Client: Which surface of the target does this nanobody cover?

Consultant: The target is a DUF2004 domain-containing protein from Pseudomonas. The nanobody covers a helix face, an acidic patch on neighbouring strands, and nearby loops. Every structure and change in binding here is a prediction, with no measurement behind it.

Client: The target sequence is: MNHLEEEIDEAIKTLGIDSRKLEAEELTALITALTNTFFKSESNVLDPVELNETNTEHNPNFWKEIQQRIHKKDLTLLAFDSRYSAWEVENPQNLASILGETTGYPFWVTDSNLTLLVHMDDHDCVIWA

The starting nanobody is: QVQLQESGGGLVQAGGSLRLSCAASGRTFIILLMGWFRQAPGKEREFVATVNLVDGKTVYADFVKGRFTLSRDNAKNMVYLQMNSLKPEDTAVYYCGARAGFLRPTDPEYYDYWGQGTQVTVSS

The predicted pose of the binder on its target:
């Protein structure tokens, strides 16, 4: 049914990465917190048009640069395919590994304290909020 | 953007009880885990108890199981640590910690919001 969620789950399993997949209520709480923090209004949808303040760059290599650009102990990956799914992943290098083992797709990255939110779309546009 | 304030510490005889409180203020909607850690002089900060604020599930360190109880009041943005049957080895500064994630709930390195701490001293 949700092929992207299954693809990411399998990549995590194959790589042996220390991660935690968010339960439905936890995911809802996270999306609400993100929209309250980075967006014009609280919502259950992450629409990049609704971000408050952004800096945008074209960067096809962003997924490889995550450890260099983001200095956090863990990161949360969010992806959408008919529904949202999210994984907390220990250290940024592991997140880069997951993205390297999966097909290209739009995704969101945030940290455990909601100090940043980054979106990479289908056109290698990276939006920093 | 989140402030934590502990209270309820003090001096107590071995076998006694104390109740610690932690009040969260500021952007409290981002907090998903909240809990208690402690630090004795010359020691590293160690996990005591934590609660997932979404589902209410609690985790306790092995050394405090059965003696301490963590509870919460989400409407007031409070967590409490009821400490019973206190021992001299429980003497430490007790810190309230909070974070906006779920991974590694027992690791103090994963918590970025901290109170100033409240001293608990248990005399023999």
């Amino acid at each position: 049914m949700n092929h992207l969620e299954e693809e990411i789950d399998e990549a995590i399993k194959t790589l042996g990465i220390d991660s935690r997949k968010l339960e439905a209520e936890e995911l809802t709480a996270l999306i609400t917190a993100l929209t309250n923090t980075f967006f014009k209004s609280e919502s259950n949808v992450l629409d990049p048009v609704e971000l408050n303040e952004t800096n945008t760059e074209h960067n096809p290599n962003f997924w490889k640069e995550i450890q260099q650009r983001i200095h956090k102990k863990d990161l949360t990956l969010l992806a959408f395919d008919s529904r949202y799914s999210a994984w907390e992943v220990e250290n940024p290098q592991n997140l880069a590994s997951i993205l390297g083992e999966t097909t290209g797709y739009p995704f969101w990255v945030t940290d455990s304290n909601l100090t940043l939110l980054v979106h990479m779309d289908d056109h290698d546009c990276v939006i920093w909020a | 953007q989140v402030q934590l304030q502990e209270s309820g510490g003090g001096l107590v005889q071995a076998g006694g009880s104390l109740r610690l409180s932690c009040a969260a203020s500021g952007r409290t909607f981002i907090i998903l885990l909240m809990g208690w850690f402690r630090q004795a002089p010359g020691k590293e900060r160690e996990f005591v108890a934590t609660v997932n604020l979404v589902d209410g599930k609690t985790v306790y360190a092995d050394f405090v199981k059965g003696r301490f109880t963590l509870s919460r009041d989400n409407a007031k943005n409070m967590v409490y640590l009821q400490m019973n049957s206190l021992k001299p080895e429980d003497t430490a500064v007790y810190y309230c910690g909070a974070r906006a994630g779920f991974l590694r709930p027992t690791d103090p390195e994963y918590y970025d919001y901290w109170g100033q701490g409240t001293q608990v001293t248990v005399s023999s």

Numbering runs sequentially along each chain, following no antibody scheme. In the binder's CDR1, Leu32 only grazes target Ala29. What does Leu32 to Phe do?

Consultant: Predicted affinity rises sharply, and this variant becomes the baseline, the design that further mutations build on and are compared with. Phe32 lies against target Ala29 and Leu30, so the larger ring probably fills a hydrophobic space on the helix that leucine hardly reaches. Binder Arg99 also gains a salt bridge to target Glu88.

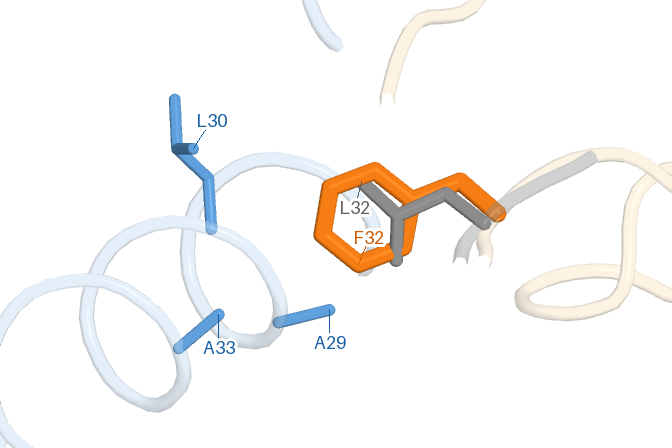
Leu32 to Phe, with the old side chain gray, the new one orange, and target Ala29, Leu30 and Ala33 blue. These views use one predicted model apiece and draw its polar contacts as dashes; the text goes by what most predictions agree on, which may be fewer bonds.

Client: Binder Arg27 hydrogen-bonds to target Thr37. In CDR3, Phe102 rests against target Arg20, Leu22 and Glu26, its backbone bonding to Glu88. What about Arg27 to His with Phe102 to His?

Consultant: Computed binding drops steeply, and the nanobody has no reliable placement from which to read contacts. Histidine may be too polar to replace the phenyl ring, but either mutation could be responsible.

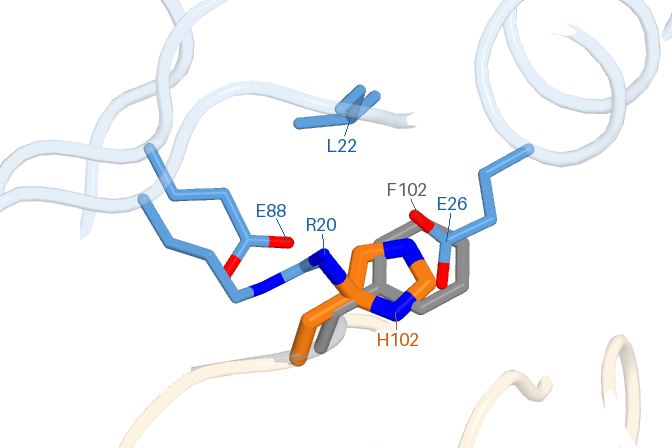
Phe102 to His, with target Arg20, Leu22, Glu26 and Glu88.

Client: And Val54 to His in CDR2? The valine touches Glu25, Glu26 and Ala29 on the target helix.

Consultant: There is a large fall in predicted affinity. His54 keeps only the Ala29 contact. A compact, branched side chain probably fits against the glutamates better than a polar ring does.

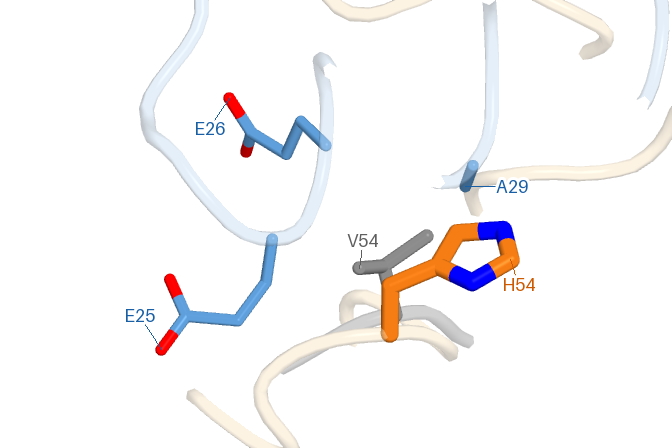
Val54 to His, beside target Glu25, Glu26 and Ala29.

Client: Binder Arg99 forms salt bridges with target Asp74 and Glu88 and a hydrogen bond with Ser112. Binder Glu109 holds target Lys73 by a salt bridge and a backbone hydrogen bond. What of Arg99 to Gln with Glu109 to Asp?

Consultant: Computed binding goes down. Gln99 finds no steady partner, and Asp109 retains just the backbone bond. Lost charge pairing is the likely cost, though it cannot be assigned to either mutation alone.

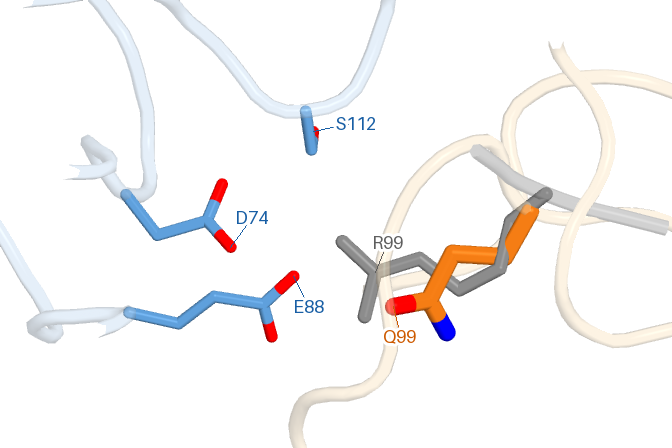
Arg99 to Gln, with target Asp74, Glu88 and Ser112.

Client: Binder Gly101 hardly meets target Glu88 and Ser112. How does Gly101 to Tyr fare?

Consultant: Predicted affinity is essentially unchanged, so the baseline stays. Tyr101 contacts target Asp74, Leu75, Glu88 and Ser112 and hydrogen-bonds to the backbone of Leu75 and Val89. However, binder Arg99 loses its bridge to target Glu88, which may offset those gains.

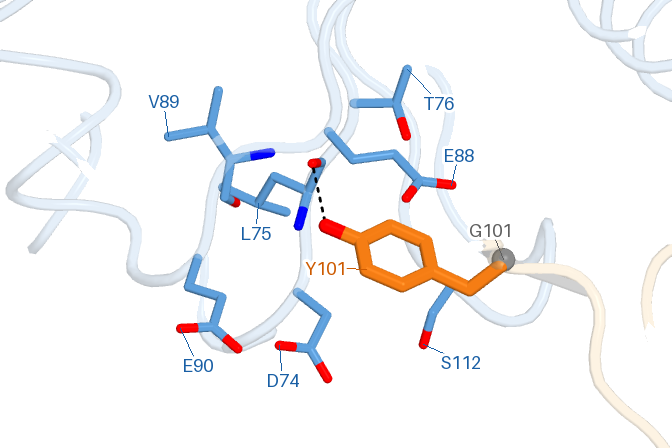
Gly101 to Tyr, among target residues including Asp74, Leu75, Glu88, Val89 and Ser112.

Client: Take Phe29 to Tyr with Phe102 to Asn. Phe29 lies on target Ala33 and Asn36, and Phe102 on target Arg20, Leu22 and Glu26.

Consultant: Computed binding falls a long way, leaving no trustworthy model of the complex. Small, polar asparagine plausibly cannot supply the ring's packing, although the added hydroxyl at binder position 29 may also matter.

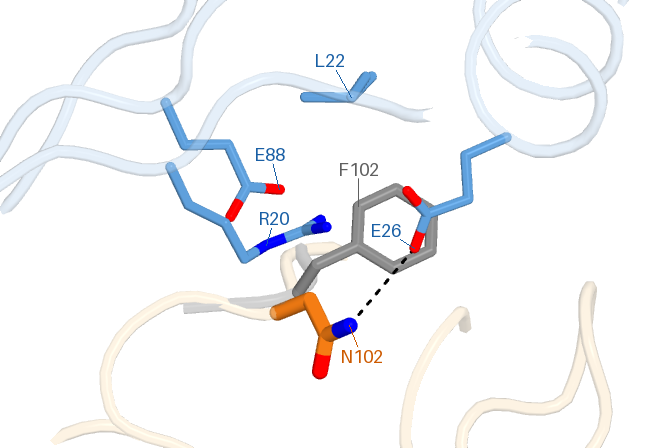
Phe102 to Asn, with target Arg20, Leu22, Glu26 and Glu88.

Client: What about Val54 to Asn with Tyr110 to Glu? Val54 meets target Glu25, Glu26 and Ala29, while Tyr110 leans on target Lys73 and hydrogen-bonds to Glu90.

Consultant: Predicted affinity falls sharply. Asn54 loses target Ala29. Glu110 pairs with target Lys73 but sits near the like charge of Asp74, and binder Arg99 loses its salt bridges. Poorer helix packing or disturbed charge pairing could each contribute.

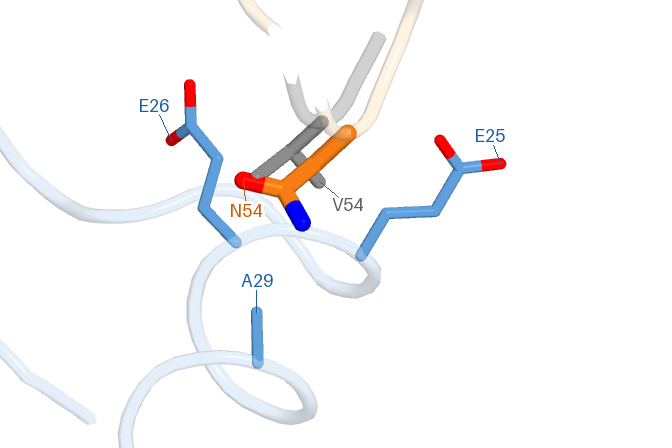
Val54 to Asn, beside target Glu25, Glu26 and Ala29.

Client: Binder Phe29 covers target Ala33 and Asn36, and binder Asp112 touches and hydrogen-bonds to target Asn113. What follows from Phe29 to Pro with Asp112 to Arg?

Consultant: Computed binding goes down. Pro29 only brushes Ala33, and Arg112 stays against Asn113 without the hydrogen bond. New hydrogen bonds appear elsewhere, but apparently do not make up for the losses.

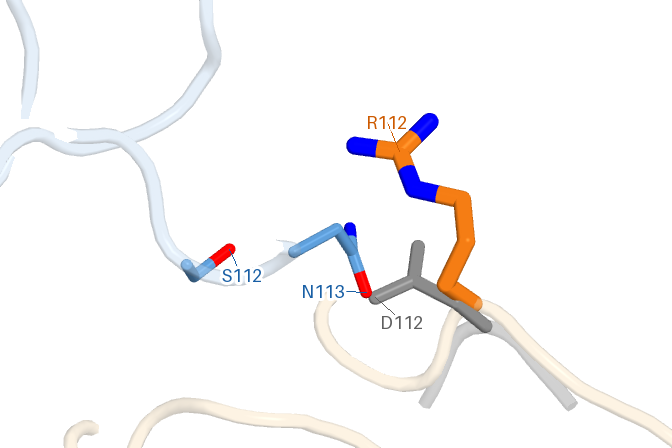
Asp112 to Arg, with target Ser112 and Asn113.

Client: And Phe102 to Met with Tyr113 to Arg? Phe102 sits against target Arg20, Leu22 and Glu26, whereas Tyr113 scarcely reaches target Asn113.

Consultant: The fall in predicted affinity is large, and the binding arrangement becomes uncertain. Flexible methionine may be a poor substitute for a flat ring, but the arginine's effect is not separated out.

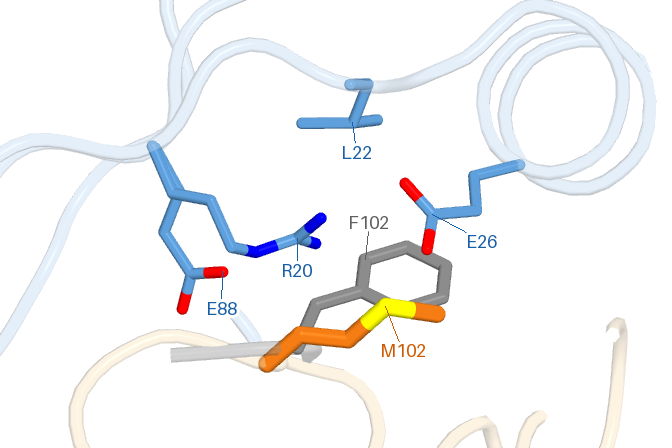
Phe102 to Met, with target Arg20, Leu22, Glu26 and Glu88.

Client: Suppose Gly101 to Tyr comes with Leu103 to Ser. Gly101 skims target Glu88 and Ser112. Leu103 rests on target Glu88 and Glu90, with a backbone hydrogen bond to Glu88.

Consultant: Computed binding goes up, and both mutations enter the baseline. Tyr101 makes the same contacts as before, while Ser103 keeps the backbone bond and adds a side-chain hydrogen bond to Glu88. Since the tyrosine alone changes little, serine appears to make the difference, at least alongside it. A hydroxyl probably suits this acidic patch better than leucine.

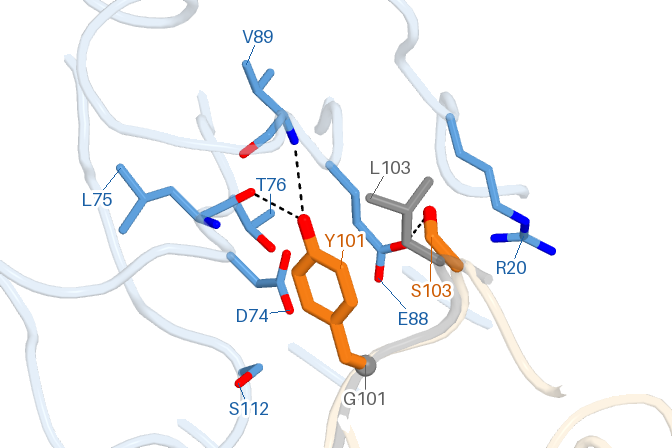
Gly101 to Tyr and Leu103 to Ser, with target residues including Arg20, Asp74, Leu75, Glu88 and Ser112.

Client: Binder Phe102 now touches target Glu88 as well as Arg20, Leu22 and Glu26. What does Phe102 to Val do alone?

Consultant: Predicted affinity drops heavily, with no dependable placement of the nanobody. This isolates position 102 and suggests that hydrophobicity is insufficient without the ring's reach and shape.

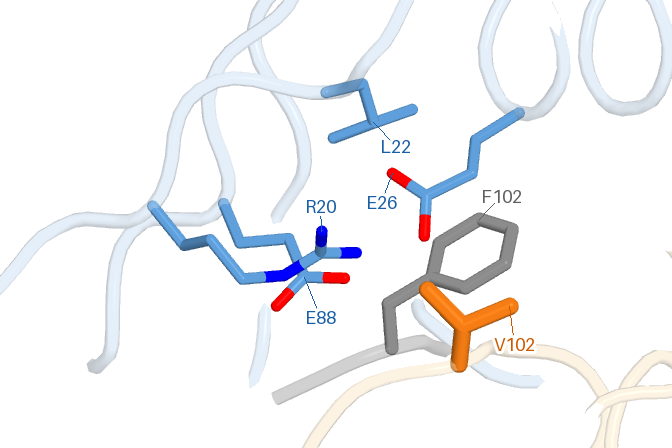
Phe102 to Val, with target Arg20, Leu22, Glu26 and Glu88.

Client: Consider Tyr101 to Leu with Tyr110 to Asp. Tyr101 contacts target Asp74, Leu75, Glu88 and Ser112 and bonds to the target backbone. Tyr110 lies against target Lys73 and Asp74.

Consultant: Predicted affinity rises, making this the baseline. Leu101 still meets Asp74, Glu88 and Ser112, without the backbone bonds. Asp110 forms a salt bridge with Lys73, despite the nearby Asp74. The gain may come from that bridge, an easier fit for leucine, or both.

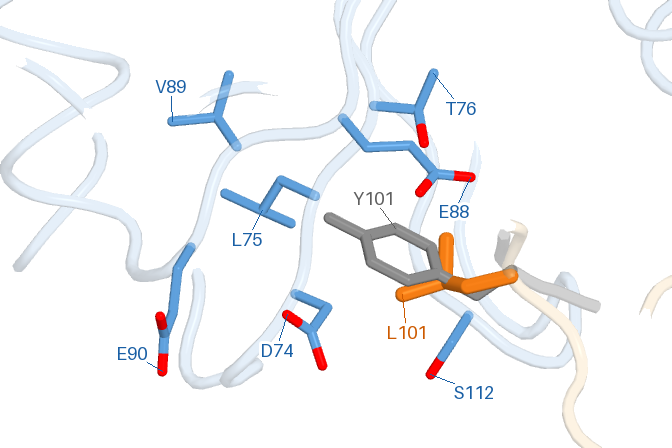
Tyr101 to Leu, among target residues including Asp74, Leu75, Glu88 and Ser112.

Client: Binder Arg104 bridges to target Asp74 and Glu90, close to the like-charged Lys73, which binder Asp110 pairs with. What about Arg104 to Tyr with Asp110 to Asn?

Consultant: Computed binding declines. Tyr104 merely grazes target Asp18, Asp74 and Glu90, and Asn110 offers Lys73 a hydrogen bond in place of a salt bridge. Together they suggest that this patch prefers charged partners.

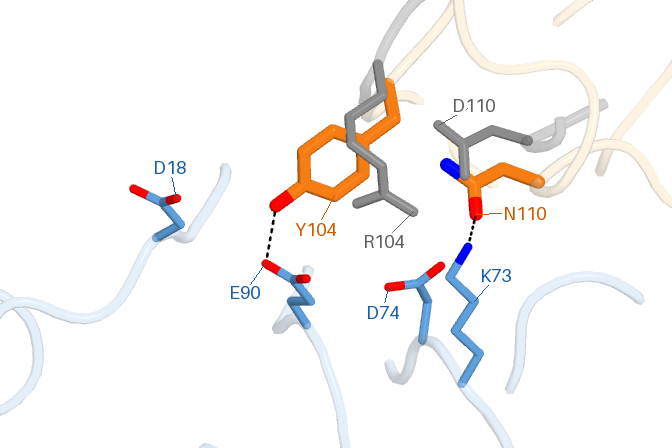
Arg104 to Tyr and Asp110 to Asn, with target Asp18, Lys73, Asp74 and Glu90.

Client: How about Phe102 to Leu with Glu109 to Asp? Phe102 spans target Arg20, Leu22, Glu26 and Glu88, while Glu109 now has no stable contact.

Consultant: Predicted affinity falls far below the baseline. Leu102 keeps the backbone bond but loses the packing against Leu22 and Glu88, and Asp109 remains unengaged. The missing ring is the likelier cause, though the mutations come together.

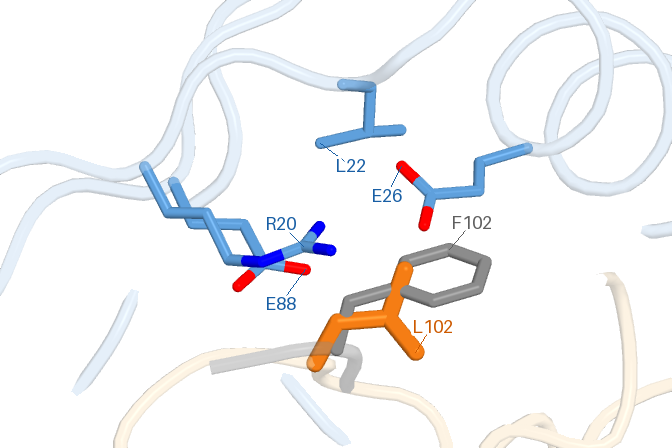
Phe102 to Leu, with target Arg20, Leu22, Glu26 and Glu88.

Client: Binder Phe32 sits on target Ala29 and Leu30. What happens with Phe32 to Leu?

Consultant: Computed binding goes down sharply, and no convincing complex emerges. Even with the CDR3 changes, the design seems to depend on this ring filling the space against the helix.

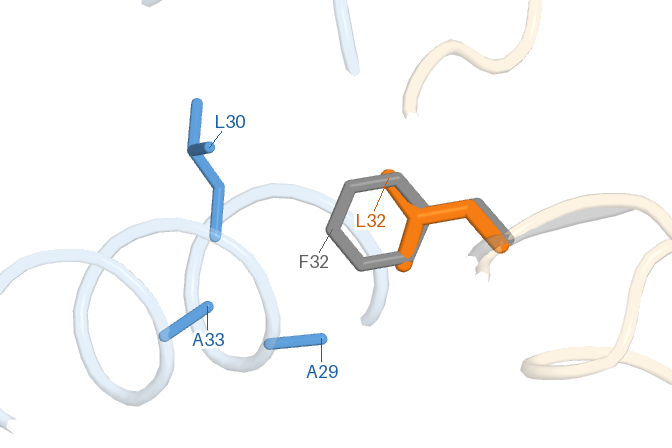
Phe32 to Leu, beside target Ala29, Leu30 and Ala33.

Client: And Phe29 to Met, where the ring contacts target Ala33 and Asn36?

Consultant: Predicted affinity takes a large fall. Met29 keeps those partners and adds target Thr32, so its own contacts do not explain the result. Losses elsewhere, including the bridge from binder Arg104 to target Glu90, may reflect a shifted interface.

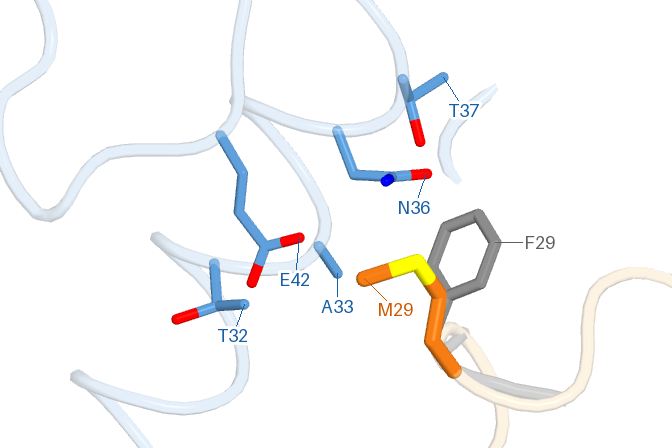
Phe29 to Met, with target residues including Thr32, Ala33 and Asn36.

Client: What of Leu101 to Gly with Ser103 to Leu? Leu101 touches target Asp74, Glu88 and Ser112, while Ser103 meets target Arg20 and hydrogen-bonds to Glu88.

Consultant: Computed binding drops greatly. Gly101 makes only a backbone hydrogen bond to Ser112. Leu103 touches more of the target but lacks serine's side-chain bond to Glu88. Lost packing at 101 and poorer polar matching at 103 may both count.

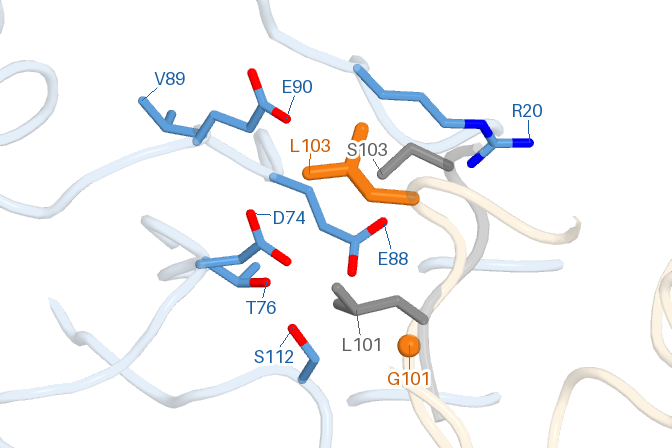
Leu101 to Gly and Ser103 to Leu, with target residues including Arg20, Asp74, Glu88, Val89 and Ser112.

Client: Which design comes out best overall?

Consultant: The one carrying Leu32 to Phe, Gly101 to Leu, Leu103 to Ser and Tyr110 to Asp. Its predicted affinity is far above that of the start, and its interface is confidently modelled. Its sequence is: QVQLQESGGGLVQAGGSLRLSCAASGRTFIIFLMGWFRQAPGKEREFVATVNLVDGKTVYADFVKGRFTLSRDNAKNMVYLQMNSLKPEDTAVYYCGARALFSRPTDPEDYDYWGQGTQVTVSS

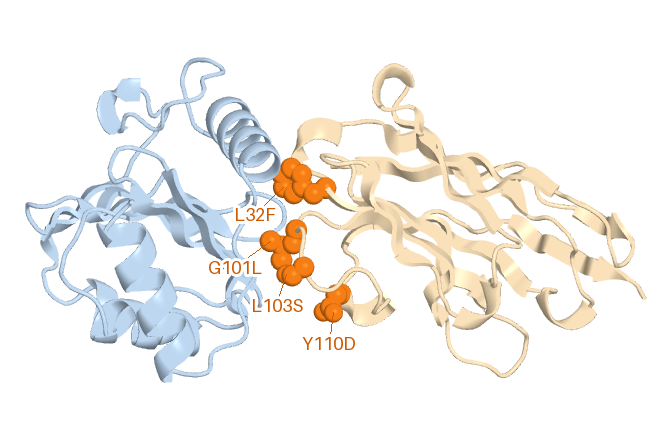
The final complex, with the target pale blue, the binder pale orange, and side chains that differ from the start as orange spheres.

Client: So what does this target want from a binder?

Consultant: Along the target helix, the predictions favor phenylalanine at binder positions 29 and 32 and a compact valine at 54. They also favor phenylalanine at 102, reaching target Arg20, Leu22, Glu26 and Glu88. Every variant that replaces it fares far worse.

Over the strands, they favor matched charges and hydrogen bonds: binder Arg99 and Arg104 facing the acidic patch, and binder Ser103 bonding to target Glu88. Binder Leu101 for packing and Asp110 opposite target Lys73 are supported as a pair, and the evidence for the arginines also comes from paired mutations.

They argue against trading those phenyl rings for aliphatic side chains, putting histidine at 54, or stripping out the salt bridges. Extra contacts alone do not ensure that predicted affinity rises.